Researcher: The starting design is a 63-residue minibinder against a YbaB/EbfC family nucleoid-associated protein from Streptosporangiaceae.

Target: MRPPAPGDDADYLADYFAEGQRIVRDLQAARAAIQQVEGQAQSKDGLVEAAADGTGGLTRLRIDPRALRLGNTALGREVTAVLRAAQEDAERQAQEIADRASSNAATLPPPLDETFVNERVEQAARNLL

Starting design: SNIYDALKRLIEYYARRGEKQVALFLVLQLVVLIEDADDDDDDEEEKRAAIRFARRFMKRYGQ

In silico complex, binder last:
Amino acid sequence: MRPPAPGDDADYLADYFAEGQRIVRDLQAARAAIQQVEGQAQSKDGLVEAAADGTGGLTRLRIDPRALRLGNTALGREVTAVLRAAQEDAERQAQEIADRASSNAATLPPPLDETFVNERVEQAARNLL
Amino acid sequence: SNIYDALKRLIEYYARRGEKQVALFLVLQLVVLIEDADDDDDDEEEKRAAIRFARRFMKRYGQ
């Protein structure tokens, strides 16, 4: 279904919006799924574990007492690496969800041109403002 | 909470994620929603605010 032009009638606009509503619902569901993402990582020995949410916020850190044998500097580096890996895992999961939703969204309209969309916005502004 | 606010939040969200084609699609859905709505004074202020948002978004997007 082609993107609506300023001259299209109300029936075409309504049909375009109705066909697009499934895509909008899928995009809302993807956003909600991203908000539930939990990225996780651990050190090679499993003594340091971390989790992060879809915003990159750190939600859990566990350090097994045996990891304290590393000394302060080495432990600090290990904790930092595991925290960063958990954040990267969360972002990877979130991006996969977003990519899938975007691929599904591309099945209705042809690729949208920024200039076309801007002209549609400006036309609506002239009619309303 | 209302449909205009929901679409605005989705546009901002997907733009922040670098999903440019998705953001453009959502802007177009917002415009179509406004143009398809009956000529009714109950939500004219919301329509105007939504169009002002879309104009600001498109200007920022082009940079």

How does it sit?

Modeller: It uses three helices. Helix 1 lies against target L27, R31 and I34, with binder R17 reaching target E91. Helix 2 sets mostly hydrophobic side chains against the target's Y16 to L27 stretch and its L112 to V121 region. Helix 3 follows the target from E114 to L129. Every structure and every effect on binding here is a computed judgement, not a measurement.

Researcher: The first trial combines L10V and Q21L. Binder L10 rests on target Q28 and R31, and binder Q21 hydrogen-bonds to the backbone of target L112. Is the variant expected to keep, gain or lose binding?

Modeller: It is likely to lose a great deal, and no reliable bound arrangement emerges. Valine has less reach and leucine's side chain cannot hydrogen-bond, so either change could be responsible.

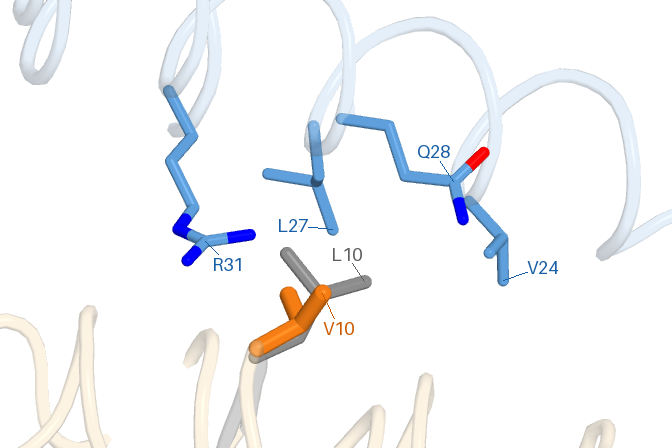
L10V near target L27, Q28 and R31, with the variant laid onto the earlier design's pose, the old side chain gray, the new one orange and target residues blue. Dashes in these pictures mark polar contacts in a single prediction; the text goes by what most predictions agree on, which may be fewer bonds.

Researcher: Binder F25 lies against target G20 and I23. With F25L, would the modelled grip loosen?

Modeller: Yes, sharply, and the binder cannot be placed with confidence. Glycine leaves room on a helix surface, which a broad ring probably fills better than leucine.

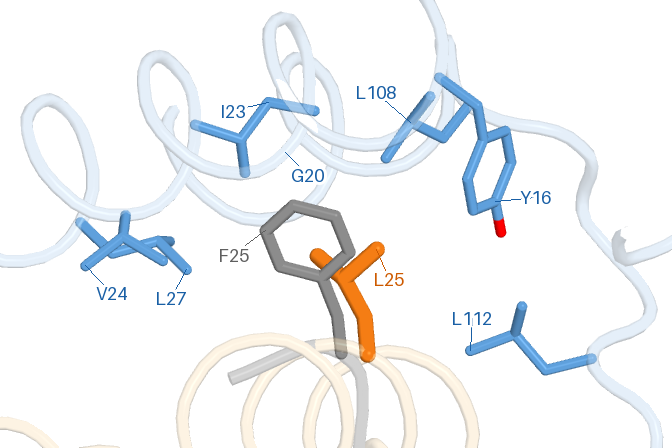
F25L with target G20, I23 and L27.

Researcher: Binder Y14 covers target L27 and hydrogen-bonds to its backbone. Would Y14E hurt the predicted grip?

Modeller: Yes, severely, again with no dependable pose. Trading an aromatic ring for a charge probably leaves that hydrophobic leucine poorly covered.

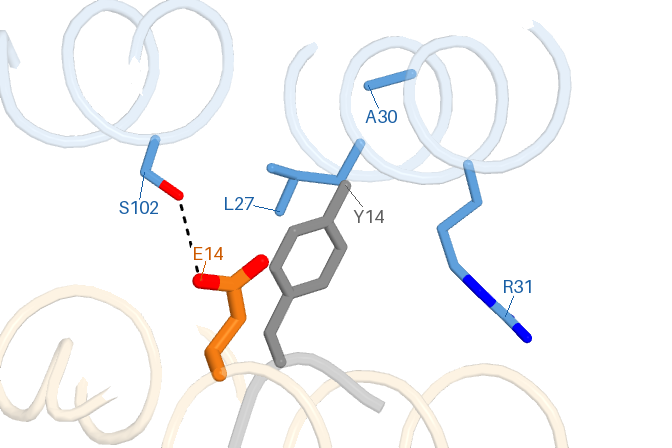
Y14E with target L27, A30 and R31.

Researcher: Back at binder F25, over target G20 and I23, is predicted binding preserved with F25M?

Modeller: No, it is greatly reduced. Methionine meets target Y16 and L108 instead. As with leucine, being hydrophobic seems insufficient without the ring's shape.

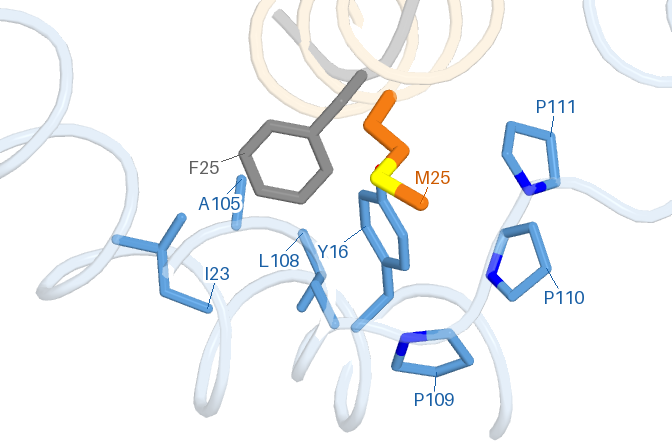
F25M with target Y16, I23 and L108.

Researcher: Next come E19D and R55A. Binder E19 hydrogen-bonds to target S102 near the like-charged D99. Binder R55 lies along target V121 and A125 and forms a salt bridge with E122. Is the pair likely to harm binding?

Modeller: Yes, it is likely harmful. Binder D19 keeps the hydrogen bond, while A55 only grazes target V121. The lost arginine contacts are a plausible cause, though the changes are not separated.

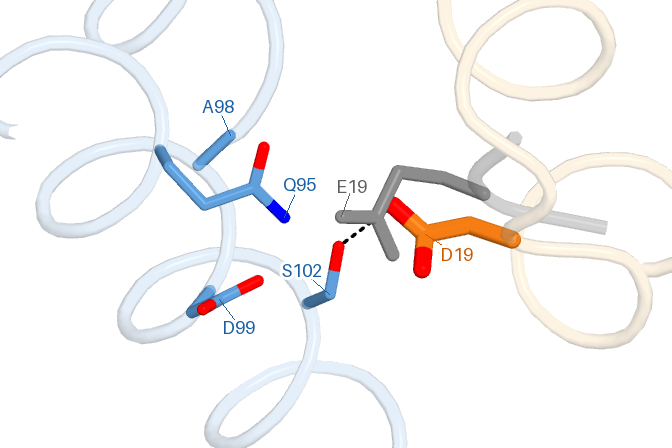
E19D with target Q95, D99 and S102.

Researcher: Consider V22I with G62F. Binder V22 touches target L27 and S102, and the backbone of binder G62 hydrogen-bonds to target E114. Should binding hold, rise or fall?

Modeller: It is predicted to rise, and both changes enter the parent sequence, the best design so far. Binder I22 keeps the same partners, F62 leans on target E114, and binder F25 now also reaches target L27. Extra buried surface may explain the gain, but neither change can claim it alone.

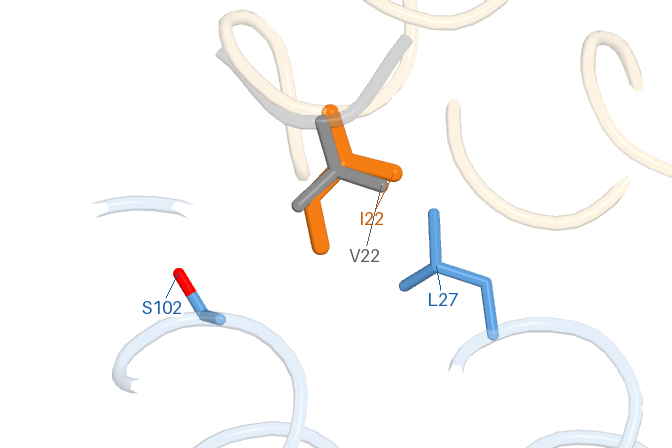
V22I with target L27 and S102.

Researcher: Binder L24 contacts target L112, E114 and V117, and binder V31 contacts target R120 and V121. Would L24I with V31A loosen the modelled grip?

Modeller: Yes, by a large margin. Binder I24 no longer reaches target V117, and A31 gives up target R120. Earlier branching at one position and less bulk at the other may leave gaps along this target helix.

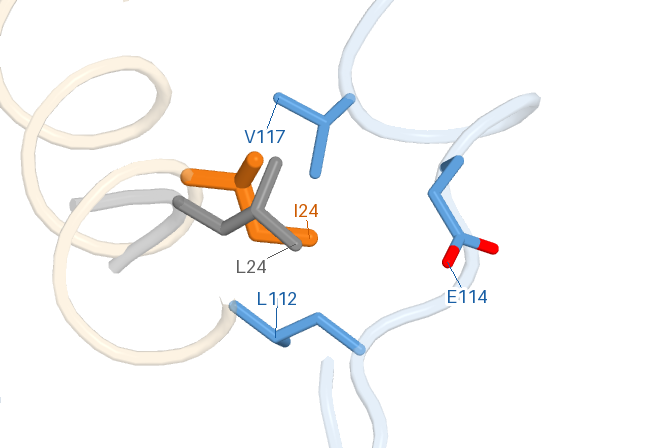
L24I with target L112, E114 and V117.

Researcher: This trial pairs F25L with L28A. Binder F25 now sits among target G20, I23, L27 and L108, and binder L28 among target Y16, L112, F116 and R120. Would that hurt the predicted grip?

Modeller: Yes, badly. Both smaller side chains merely brush the target, apparently hollowing out the middle of the interface. F25L was already very damaging alone, so the share due to L28A is unknown.

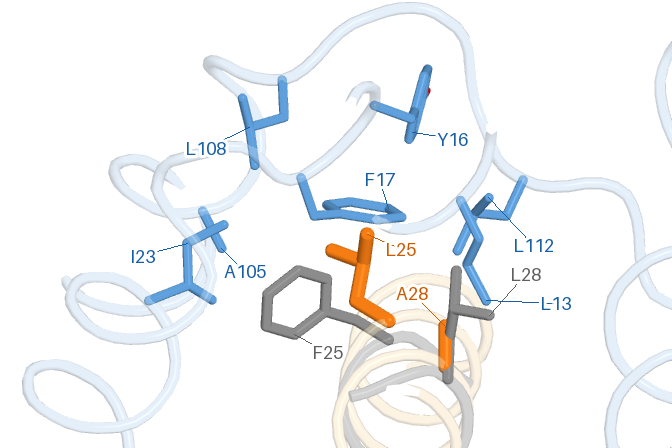
F25L and L28A with target Y16, I23, L108 and L112.

Researcher: Binder Y14 has its ring on target L27 and a hydrogen bond to that residue's backbone. Is computed binding preserved with Y14F?

Modeller: Yes, essentially, and the parent sequence stays. Phenylalanine lies against target L27 and R31 without the hydrogen bond. Set beside Y14E, this suggests that the ring matters more than the hydroxyl.

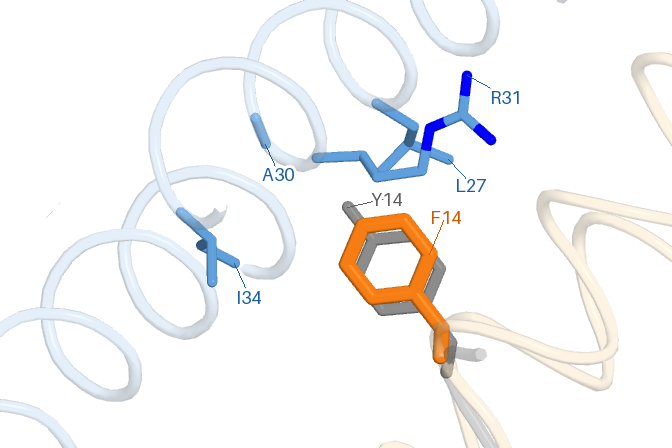
Y14F with target L27, R31 and I34.

Researcher: Binder E19 sits near the like charge of target D99, and binder V32 touches target F17. Is E19K with V32T likely to be harmful?

Modeller: Yes, likely very harmful. Binder K19 only skims target S102 and forms no salt bridge. Binder T32 stays on target F17 and hydrogen-bonds to R120, but binder Y13 and I22 lose contact with target R31 and L27, respectively. Those wider shifts may outweigh the new bond, though which change causes them is unclear.

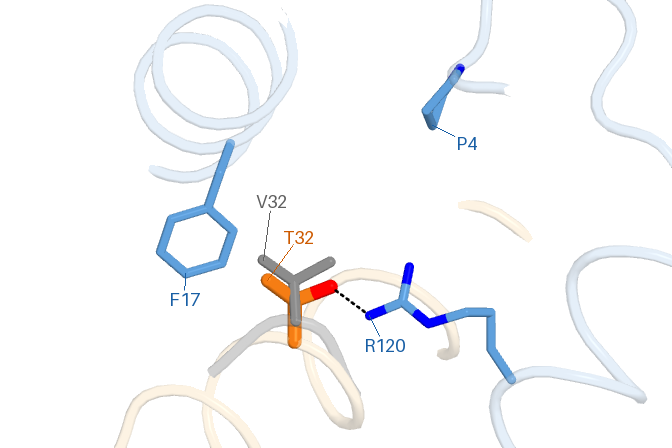
V32T with target P4, F17 and R120.

Researcher: Binder D36, in the loop after helix 2, has no consistent target contact. Is D36R expected to keep, gain or lose binding?

Modeller: It is likely to gain, and it joins the parent sequence. Arginine reaches target L13, A14 and F17. Its long side chain probably covers hydrophobic surface that aspartate cannot, and no salt bridge appears.

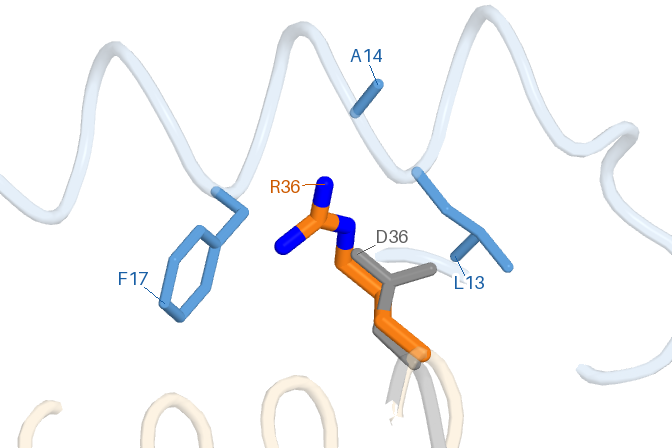
D36R with target L13, A14 and F17.

Researcher: Now take A6E and Y13F. Binder A6 grazes target Q28, and binder Y13 rests on target R31. Would the modelled grip loosen?

Modeller: No, it would tighten, and both changes are carried forward. Binder F13 contacts target I34 as well as R31, while E6 lightly touches target Q28 and R31. A less polar ring may suit the isoleucine, and a negative charge may suit the arginine, but their contributions are not separated.

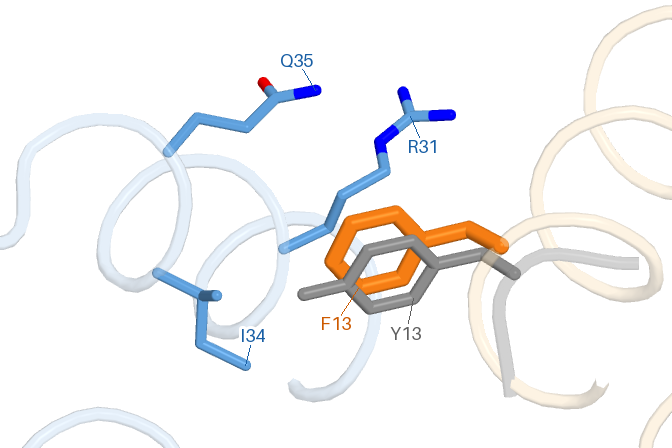
Y13F with target R31, I34 and Q35.

Researcher: In this parent sequence, binder Y14 covers target L27 and hydrogen-bonds to the backbones of L27 and R31. Would Y14F hurt the predicted grip here?

Modeller: No, it should hold steady, so tyrosine remains. The ring lies against both target residues, and the hydroxyl again looks dispensable.

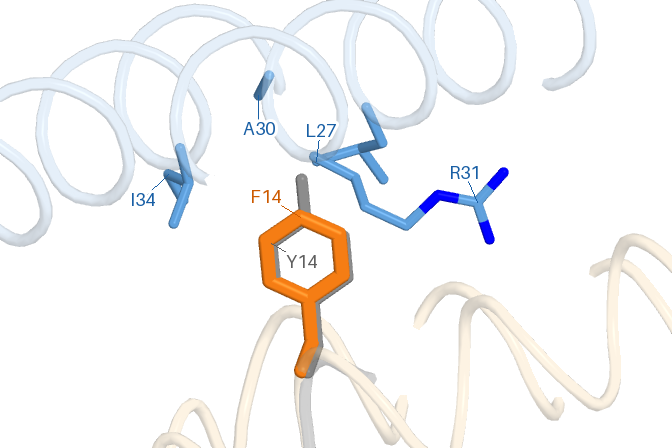
Y14F with target L27, A30 and R31.

Researcher: Binder L24 meets target L112, E114 and V117, and binder R52 meets target L129. Is predicted binding preserved with L24M and R52V?

Modeller: Yes, it is about the same, and neither is adopted. Both new residues keep those partners. Flexible methionine reaches target V117, which isoleucine missed, and the contact with target L129 seems to need no charge.

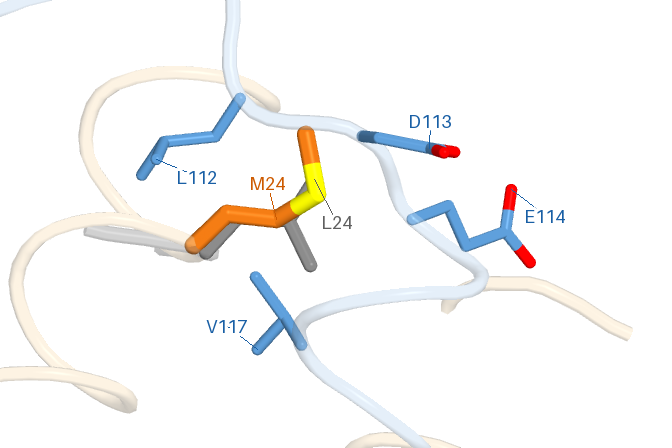
L24M with target L112, E114 and V117.

Researcher: Next is Y14F with R48K. Binder Y14 still engages target L27 and R31, while binder R48 touches target L129 and hydrogen-bonds to the backbone of L128. Is this likely to be harmful?

Modeller: No, likely neutral, leaving the parent sequence unchanged. Binder F14 sits as before, and K48 lies along target L128 and L129. Nonpolar contact appears to suffice at both positions.

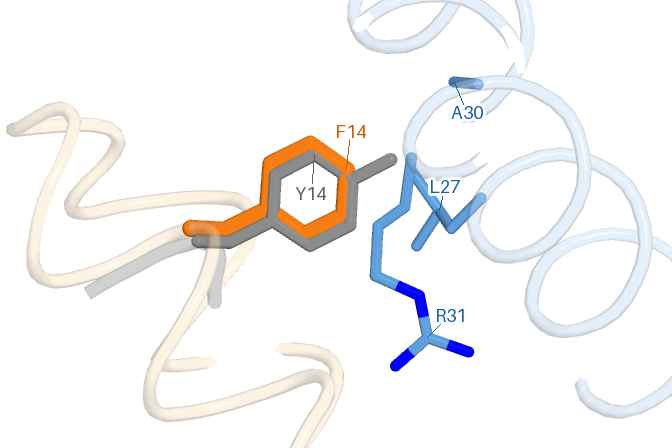
Y14F with target L27, A30 and R31.

Researcher: Binder F13 touches target R31 and I34. Binder R17 forms a salt bridge with target E91, rests on A94 and hydrogen-bonds to Q95. With F13Y and R17I, should binding hold, rise or fall?

Modeller: It is predicted to fall steeply. Binder Y13 keeps its partners, but I17 only brushes target A98. Losing arginine's polar contacts is the likelier cause, although undoing Y13F may contribute.

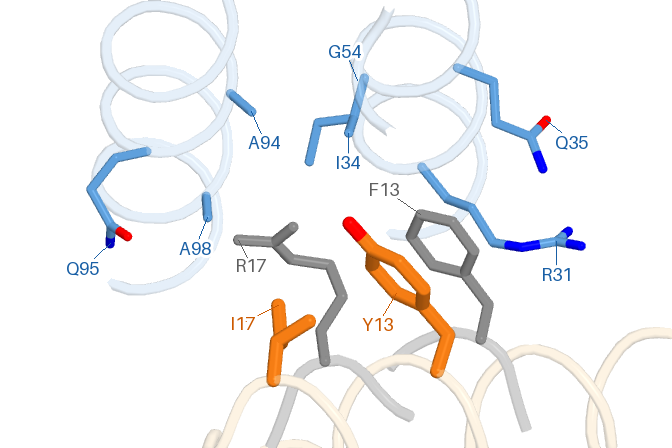
R17I and F13Y with target R31, I34, A94, Q95 and A98.

Researcher: Binder R17 engages target E91, A94 and Q95, and binder E35 forms a salt bridge with target R120. Would R17K with E35D loosen the modelled grip?

Modeller: Yes, greatly. Lysine keeps the bridge to target E91 but loses A94 and Q95, and the shorter aspartate has no stable target contact. Keeping the charges is apparently not enough, though either change could dominate.

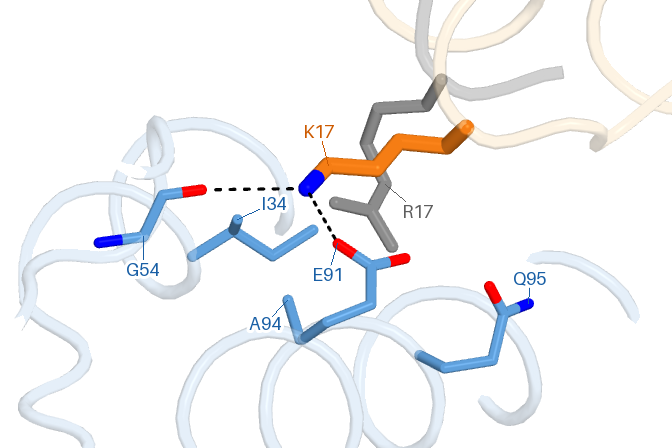
R17K with target E91, A94 and Q95.

Researcher: Which design is best overall?

Modeller: The one carrying A6E, Y13F, V22I, D36R and G62F. Its interface is confidently modelled, and its predicted binding is far better than at the start.

Final design: SNIYDELKRLIEFYARRGEKQIALFLVLQLVVLIERADDDDDDEEEKRAAIRFARRFMKRYFQ

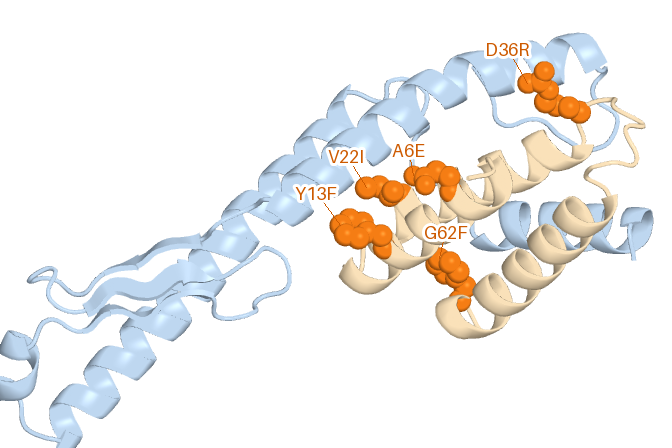
The whole final complex, with the target pale blue, the binder pale orange and side chains that differ from the start as orange spheres.

Researcher: What does this target want from a binder?

Modeller: The predictions favor a well-filled hydrophobic centre. The clearest evidence is for phenylalanine at binder 25, over target G20 and I23, and an aromatic ring at binder 14, over target L27. Arginine at binder 36 helps, apparently by covering target F17. Binder F13 with E6, and I22 with F62, are favored as pairs.

Less certainly, since the evidence comes from combined changes, they favor leucine or methionine at binder 24, preserved bulk at 10, 28 and 31, valine at 32 and glutamine at 21. They also favor long charged side chains, with binder R17, E35 and R55 reaching target E91, R120 and E122, respectively. Binder 48 and 52 look more tolerant.

The changes to avoid, on these predictions, are removing the ring at binder 14 or 25, shrinking central side chains and shortening salt-bridge partners. Reversing a charge to escape a nearby like charge also brings no assured gain.